A binder for this OB domain-containing protein from Archaea has to satisfy several kinds of chemistry at once. The site includes helical surface where nonpolar side chains lie among charged ones, strands of similarly mixed character, and a loop near the N-terminus that offers polar backbone groups. Covering nonpolar surface is generally favorable, but any polar group taken away from water needs a new partner.

Target sequence: MNSYSPQYRPSAKPRRISEIKTADEQIQVVGLIVDKRESSIVLDDGSGRINVLFEDPGLVKDVDVGSKVRVFGTPLNIEDTHEIHAEIIQKLDKLDLDLYKKVIHEVRKFEKELQQ

The starting design, a helical minibinder of 80 residues: NKEKREKFFGDDGEYYLKINAENVLKGLLPIFVRKNKKEIKKKIEEAEEAGSEELKKKVERLIKKFIQAVETIKELIKNQ

In silico complex, binder last:
């Protein structure tokens, strides 16, 4: 019997930007790039905006302002700033963003019930 | 980066990444189902071990809400 479920690594949790918490570990967020800088982008998903920081500029070589992307990473320093340290940025060319928001709303609604 | 993918995707990482890259919406439902079925199974086992009717009733409500969420998400995606 393996009593240490911790070797199982859970998938990154989908989050709306407005719902990101310091306790969240690995998250995924989908939205539009509204600003692109050398070592960061700003992502807007309709619920909020968040700075996405990365070390490898190659993560954003194929995306620009207006691109729909999914960002996988870890939330950072939440109190007065909304930041994610990104590990993966994935371009999503054909995403219906409004429909994605509705799906994520239902996902988060149930997850909140599960935590009660 | 294969190592980074494994860090964020767990046991279903490569399939999850591939599906979501091509059709993010269709990929959300299986992941939601698999993840929360595991959590609900844990709660069922805890309620049975405790022998608590209160916990069993709580789990039954969660299962009902889970099914409702799955059907809502399925209908949203189906109308694509």
């Amino acid at each position: 019997m393996n009593s240490y479920s911790p070797q199982y690594r859970p998938s990154a949790k989908p989050r709306r930007i407005s719902e990101i918490k310091t306790a969240d570990e690995q998250i995924q967020v989908v939205g539009l790039i509204v600003d692109k800088r050398e070592s960061s982008i700003v992502l807007d998903d309709g619920s909020g905006r968040i700075n996405v920081l990365f070390e490898d500029p190659g993560l954003v070589k194929d995306v620009d302002v207006g691109s729909k992307v999914r960002v996988f990473g870890t939330p950072l320093n939440i109190e007065d700033t909304h930041e994610i340290h990104a590990e993966i940025i994935q371009k999503l060319d054909k995403l219906d963003l409004d429909l994605y928001k509705k799906v994520i709303h239902e996902v988060r609604k149930f997850e909140k019930e599960l935590q009660q | 980066n294969k190592e980074k993918r494994e860090k964020f995707f767990g046991d279903d990482g490569e399939y999850y990444l591939k599906i979501n890259a091509e059709n993010v919406l269709k990929g959300l439902l299986p992941i939601f189902v698999r993840k929360n079925k595991k959590e609900i199974k844990k709660k069922i086992e805890e309620a049975e071990e405790a022998g608590s009717e209160e916990l069993k009733k709580k789990v039954e409500r969660l299962i009902k809400k889970f099914i409702q969420a799955v059907e809502t998400i399925k209908e949203l995606i189906k109308n694509q």

Every structure and every effect on binding described here comes from computation, not experiment. Each trial makes one substitution in the parent, the best binder up to that point.

## Trial 1: Phe9

Tyrosine in place of Phe9, in helix 1, leaves predicted binding about the same. Both rings rest on target Phe72. Tyrosine also reaches target Ile88 but lacks the backbone hydrogen bond to target Ser11, so gain and loss may cancel. Phe9 stays.

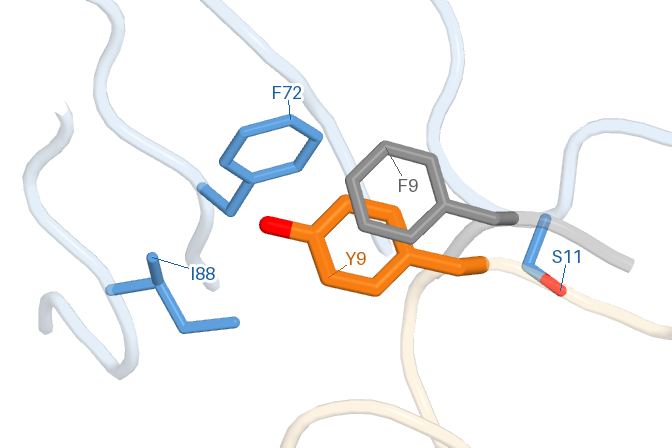
Tyrosine (orange) in place of Phe9 (gray), with target Ser11, Phe72 and Ile88 in blue. Only one of the repeated predictions is pictured each time, with dashes for its possible hydrogen bonds; the description keeps to bonds found in a majority of the models.

## Trial 2: Ile73

With leucine in place of Ile73, in helix 5, the modelled interface is essentially unchanged. Leucine keeps contact with target Val103 and Glu106 and adds Val107, while binder Leu28 slips off Val103. The isomer seems only to redistribute packing and is not adopted.

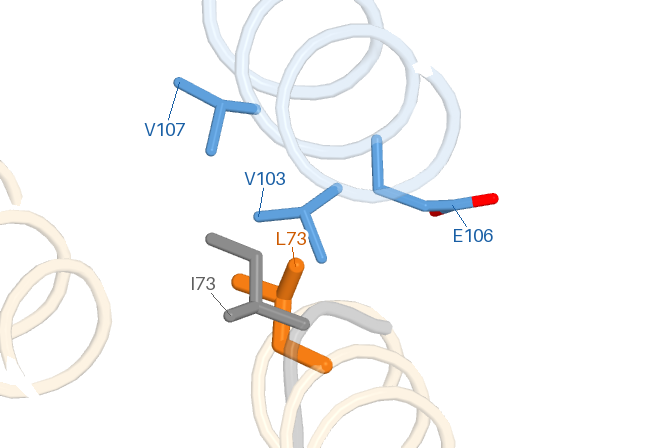
Leucine in place of Ile73, with target Val103, Glu106 and Val107.

## Trial 3: Lys4

Isoleucine in place of Lys4, in helix 1, makes little difference to predicted binding. Either residue lies against target Ile88, suggesting that lysine's methylene groups already supply the nonpolar surface needed. The parent keeps lysine.

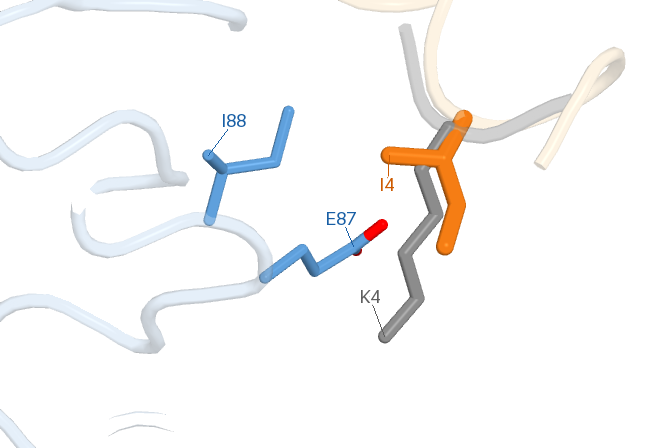
Isoleucine in place of Lys4, with target Glu87 and Ile88.

## Trial 4: Asn20

Predicted binding holds steady with alanine in place of Asn20. This loop asparagine only grazes target Gln90, and alanine is similarly marginal beside target Arg70 and Gln90. Binder Lys7 gains packing against target Glu87 without evident benefit, and Asn20 remains.

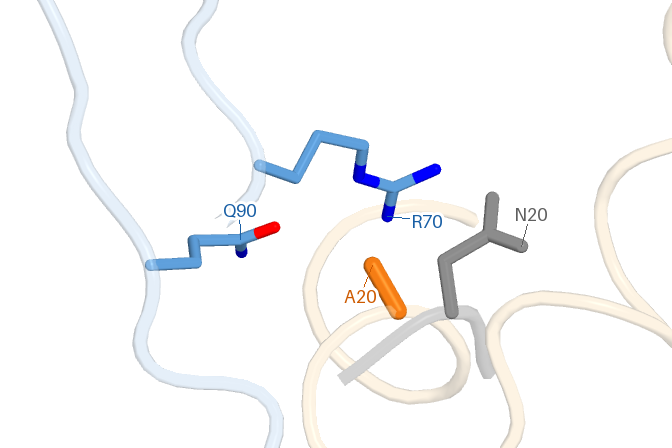
Alanine in place of Asn20, with target Arg70 and Gln90.

## Trial 5: Asn20

Histidine in place of Asn20 also leaves the modelled interface about level. The faint contact with target Gln90 goes, and the ring finds no lasting partner. Since neither a smaller nor a larger residue matters, this position probably contributes little. The parent stands.

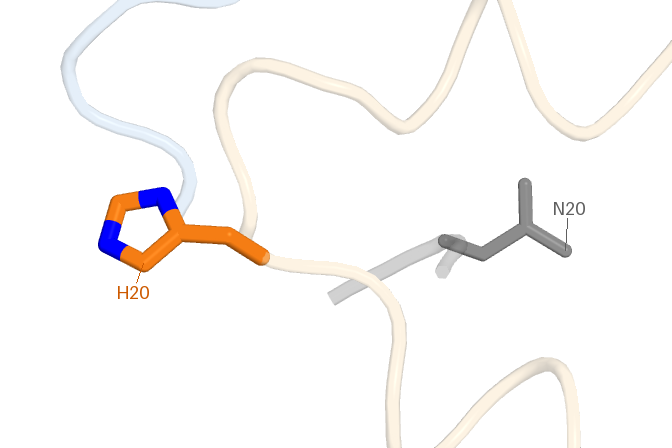
Histidine in place of Asn20, with the old binder laid onto the new pose and no target residue near enough to draw.

## Trial 6: Lys7

Arginine in place of Lys7, in helix 1, has no clear effect on predicted binding. Lysine forms a salt bridge with target Glu87, whereas arginine merely brushes target Gln26: conserving a charge need not conserve its pairing. Elsewhere, binder Tyr16 gains packing with target Ser11, and binder Phe8 loses packing with target Ala12. Arginine is not adopted.

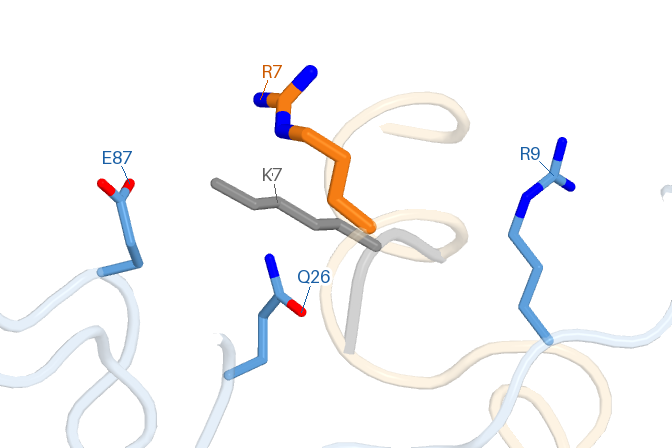
Arginine in place of Lys7, with target Arg9, Gln26 and Glu87.

## Trial 7: Leu62

The modelled interface neither improves nor deteriorates with phenylalanine in place of Leu62, in helix 5. Leucine touches target Phe110, Glu113 and Leu114, but the larger ring reaches only Leu114. The details of packing here appear forgiving. Leu62 stays.

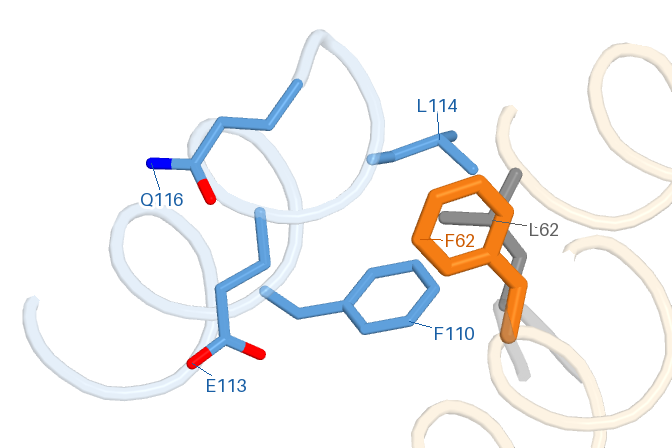
Phenylalanine in place of Leu62, with target Phe110, Glu113, Leu114 and Gln116.

## Trial 8: Leu28

Isoleucine in place of Leu28, in helix 3, gives much the same predicted binding. It still covers target Tyr100 and Val103, though no longer Ile104, and binder Phe9 loses its backbone hydrogen bond to target Ser11. This nonpolar patch seems to accept either branching pattern. The parent is unchanged.

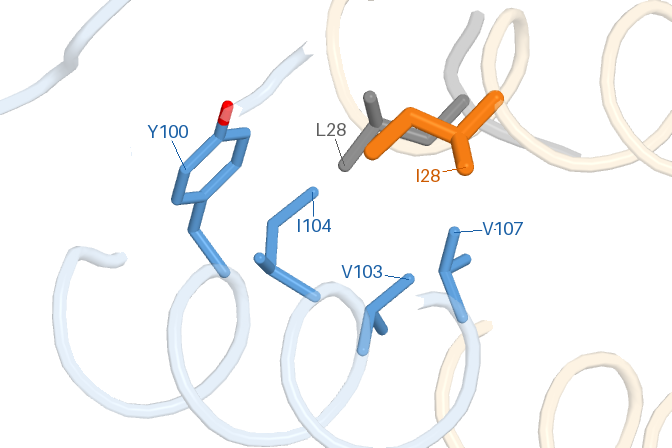
Isoleucine in place of Leu28, with target Tyr100, Val103, Ile104 and Val107.

## Trial 9: Phe66

With lysine in place of Phe66, in helix 5, the modelled interface improves. Both residues lie against target Phe110, so the local contact does not explain the gain.

The differences are elsewhere. Binder Asp12 now touches and hydrogen-bonds to target Tyr8, and binder Phe8 exchanges packing with target Ala12 for Ile88, while some contacts lapse, including binder Val24 with target Leu92. A flexible side chain may let the binder settle differently. Lys66 enters the parent.

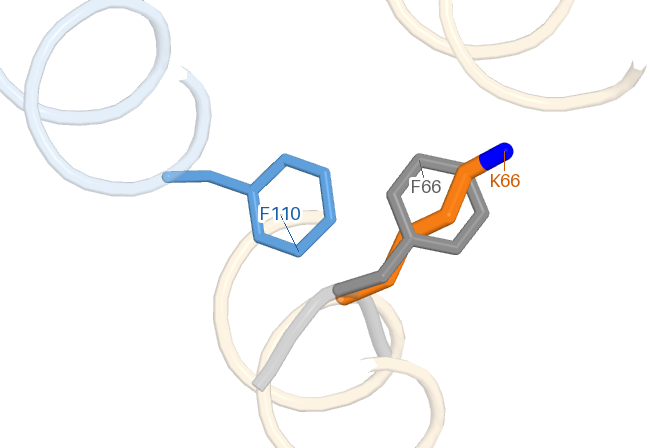
Lysine in place of Phe66, with target Phe110.

## Trial 10: Leu25

Phenylalanine in place of Leu25, in helix 3, makes predicted binding weaker. The ring keeps leucine's contacts with target Leu95, Leu99 and Tyr100 and adds Val103, but neighboring binder Leu28 loses target Val103 and Ile104. The extra bulk plausibly disturbs packing that the two leucines share well. Leu25 is retained.

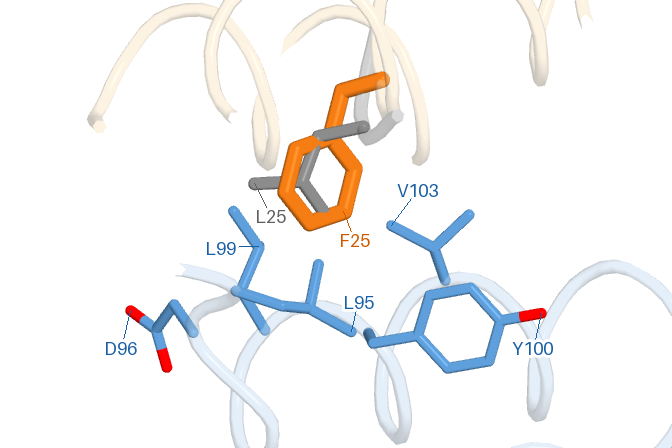
Phenylalanine in place of Leu25, with target Leu95, Leu99, Tyr100 and Val103.

## Trial 11: Gly10

With phenylalanine in place of Gly10, in the loop after helix 1, the modelled interface deteriorates. Glycine only skims target Arg9, Pro10 and Ser11. The ring meets target Ala12, and the binder shifts, pulling its Lys4 off target Glu87 and Ile88 and its Lys7 off target Gln26. Glycine's small size or backbone freedom may permit the original fit, and it stays.

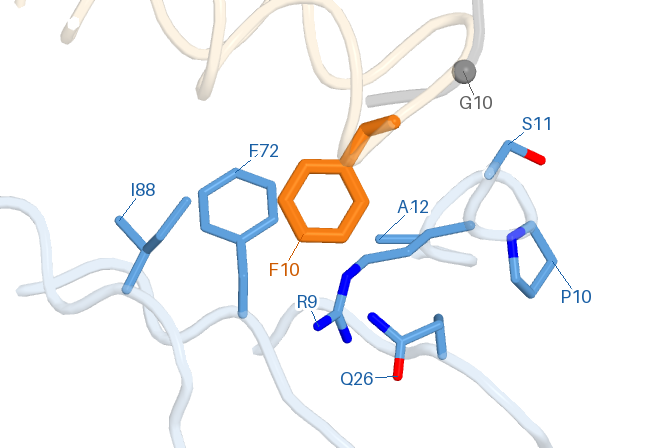
Phenylalanine in place of Gly10, with target residues including Arg9, Pro10, Ser11 and Ala12.

## Trial 12: Phe8

Threonine in place of Phe8, in helix 1, gives weaker predicted binding. Phenylalanine nestles among target Gln26, Phe72, Gly73, Glu87 and Ile88, and its backbone hydrogen-bonds to that of target Ala12. Threonine has only a glancing contact with target Pro6, and the binder moves. The ring probably anchors this region and holds the backbone where it can bond. Phe8 is kept.

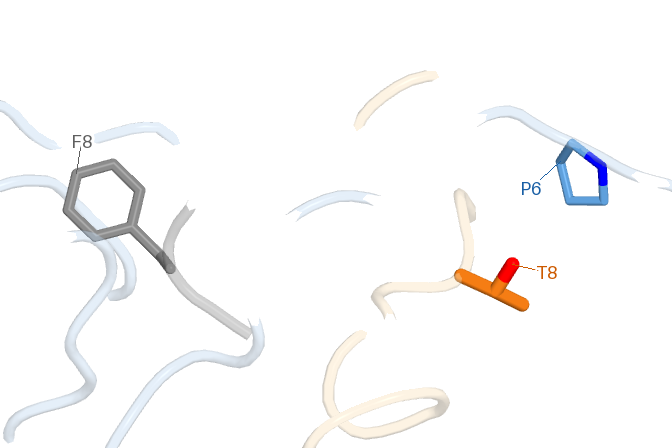
Threonine in place of Phe8, with target Pro6 and the old binder laid onto the new pose.

## Trial 13: Glu6

Threonine in place of Glu6, in helix 1, causes the modelled interface to deteriorate. Glutamate scarcely reaches target Arg9 in this parent, and threonine has no stable partner, so direct contacts explain little. Among other rearrangements, binder Lys4 and Phe8 both lose target Ile88. Perhaps the beta-branched threonine, a poorer helix former, unsettles helix 1. Glu6 remains.

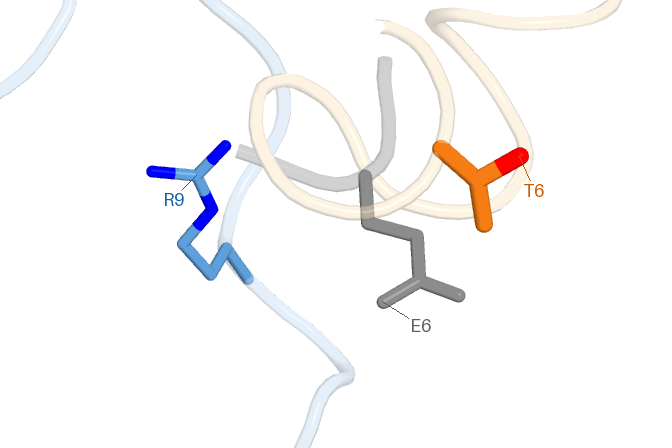
Threonine in place of Glu6, with target Arg9.

## Trial 14: Lys35

With arginine in place of Lys35, in the loop after helix 3, predicted binding is stronger. Lysine leans on target Tyr8 and Pro10 and forms a salt bridge with Glu111. Arginine instead hydrogen-bonds to the backbone of target Ser11 and Ala12 and to the Ser11 side chain. Since the charge is unchanged, the gain likely comes from the guanidinium group, which can donate to several acceptors at once. Arg35 is carried forward.

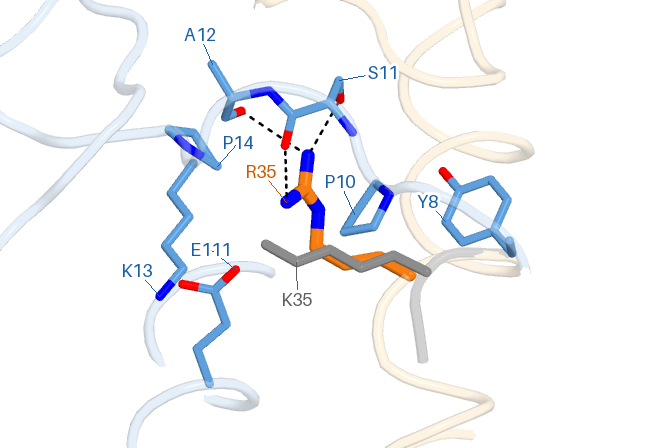
Arginine in place of Lys35, with target Tyr8, Pro10, Ser11, Ala12 and Glu111.

## Trial 15: Tyr16

Glutamine in place of Tyr16, in helix 2, makes predicted binding far weaker. Tyrosine lies against target Ser11, Gln28, Arg70 and Phe72, hydrogen-bonds to Ser11 and Gln28, and bonds through its backbone to target Gln90. Glutamine holds no steady contact, and binder Asp11 loses contacts with target Arg9. A rigid ring with a polar tip seems well suited to bridging the target's loop and strands. Tyr16 stays.

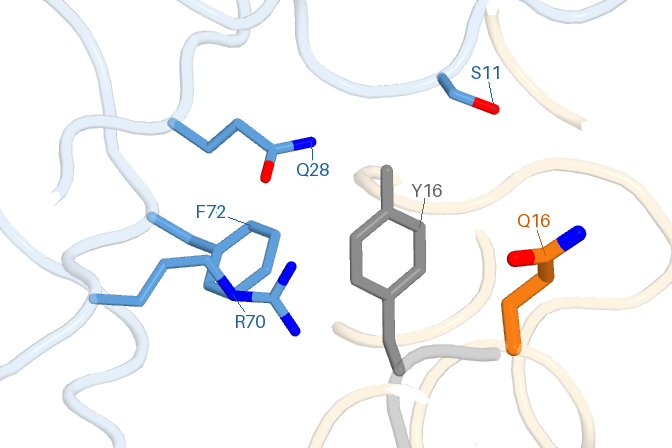
Glutamine in place of Tyr16, with target Ser11, Gln28, Arg70 and Phe72.

## Trial 16: Leu28

With glutamate in place of Leu28, the modelled interface deteriorates. Glutamate still touches target Tyr100 and Val103 and even adds a salt bridge to Arg70. However, binder Tyr16 and Arg35 lose hydrogen bonds to target Ser11, and binder Asp11 loses its salt bridge to target Arg9. Given that isoleucine is tolerated here, the cost of desolvating a carboxylate beside a nonpolar patch may also contribute. The parent keeps leucine.

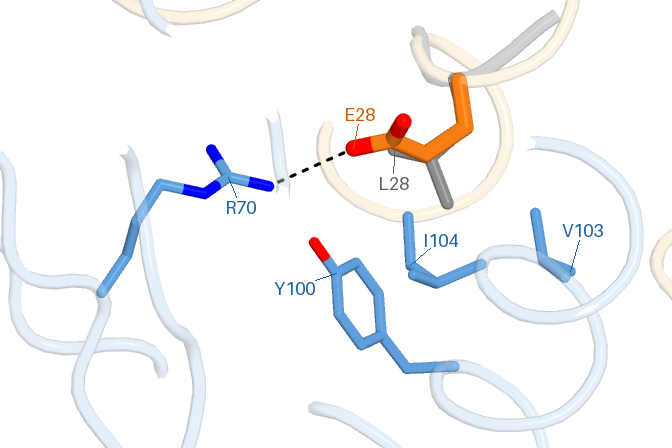
Glutamate in place of Leu28, with target Arg70, Tyr100, Val103 and Ile104.

## Trial 17: Lys7

Glutamine in place of Lys7 yields stronger predicted binding. It keeps the packing against target Gln26 and gives up the salt bridge to target Glu87, which binder Lys4 takes over. A neutral residue may spare two nearby lysines from competing for one carboxylate, a relief that arginine in trial 6 would not offer. Gln7 joins the parent.

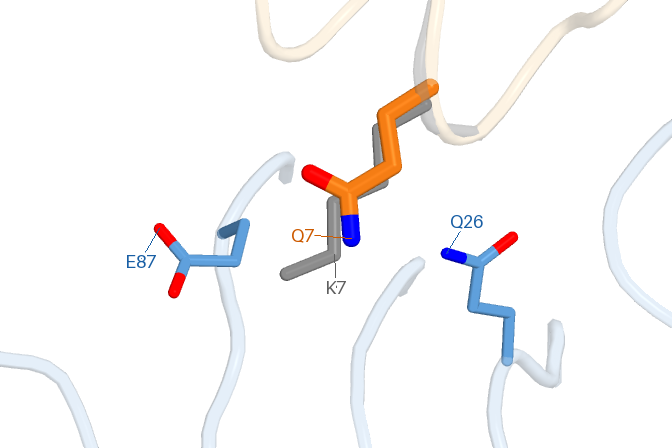
Glutamine in place of Lys7, with target Gln26 and Glu87.

## Trial 18: Lys66

With alanine in place of Lys66, the modelled interface deteriorates sharply. Alanine still touches target Phe110, so again the local contact gives no explanation. Farther off, despite some gains, binder Gln7 and Asp12 lose packing with target Gln26 and Tyr8 respectively, and binder Tyr16 loses its backbone bond to target Gln90. Lysine outdoes both phenylalanine and alanine, which suggests that its charge or flexible length matters. Lys66 is retained.

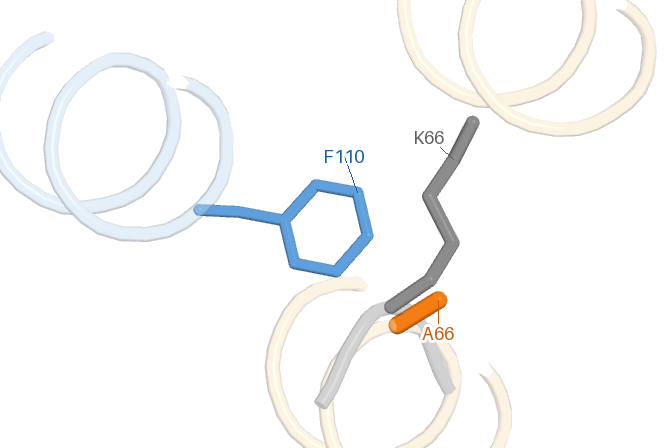
Alanine in place of Lys66, with target Phe110.

## Trial 19: Thr72

Isoleucine in place of Thr72, in helix 5, leaves predicted binding about where it is. Both beta-branched residues rest against target Glu106, so the hydroxyl appears dispensable. Thr72 stays.

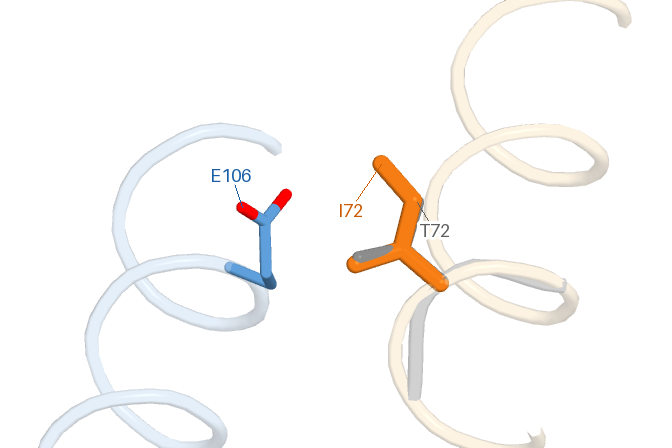
Isoleucine in place of Thr72, with target Glu106.

## What the target asks of a binder

The best design carries glutamine in place of Lys7, arginine in place of Lys35 and lysine in place of Phe66. Its predicted binding is far stronger than that of the starting design, and its interface is modelled with confidence.

Final sequence: NKEKREQFFGDDGEYYLKINAENVLKGLLPIFVRRNKKEIKKKIEEAEEAGSEELKKKVERLIKKKIQAVETIKELIKNQ

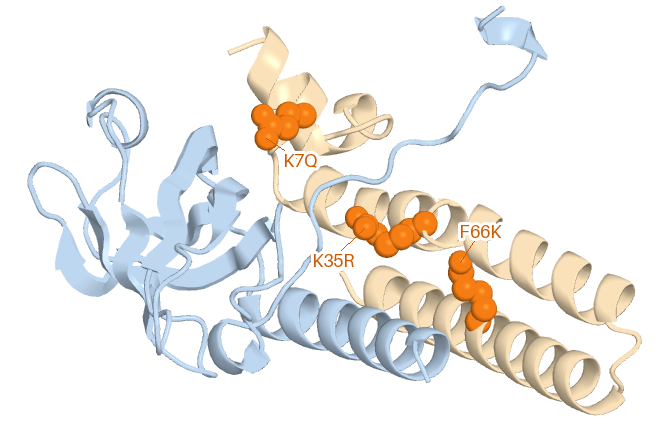
The final complex, with the target in pale blue, the binder in pale orange and the substituted side chains Gln7, Arg35 and Lys66 as orange spheres.

Where the target's N-terminal loop meets its strands, the predictions favor aromatic anchors: binder Phe8 and Tyr16, both against target Phe72. Around them they favor well-placed polar groups, with binder Arg35 bonding to target Ser11 and Ala12, and a neutral Gln7 alongside the binder Lys4 that pairs with target Glu87. Binder Asp11 and Asp12 also engage the loop, though no trial tests them.

Along the target's helical surface, the predictions favor medium-sized aliphatic residues at binder positions 25 and 28, facing target Tyr100, and lysine at position 66, facing target Phe110. Binder positions 4, 9, 20, 62, 72 and 73 tolerate the alternatives tried, without gain.

The predictions disfavor smaller polar replacements for the aromatic anchors, a bulky ring at binder position 10 or 25, a carboxylate at 28, threonine at 6 and alanine at 66. A new local contact can accompany weaker predicted binding, so each side chain is best judged by its effect on the whole interface.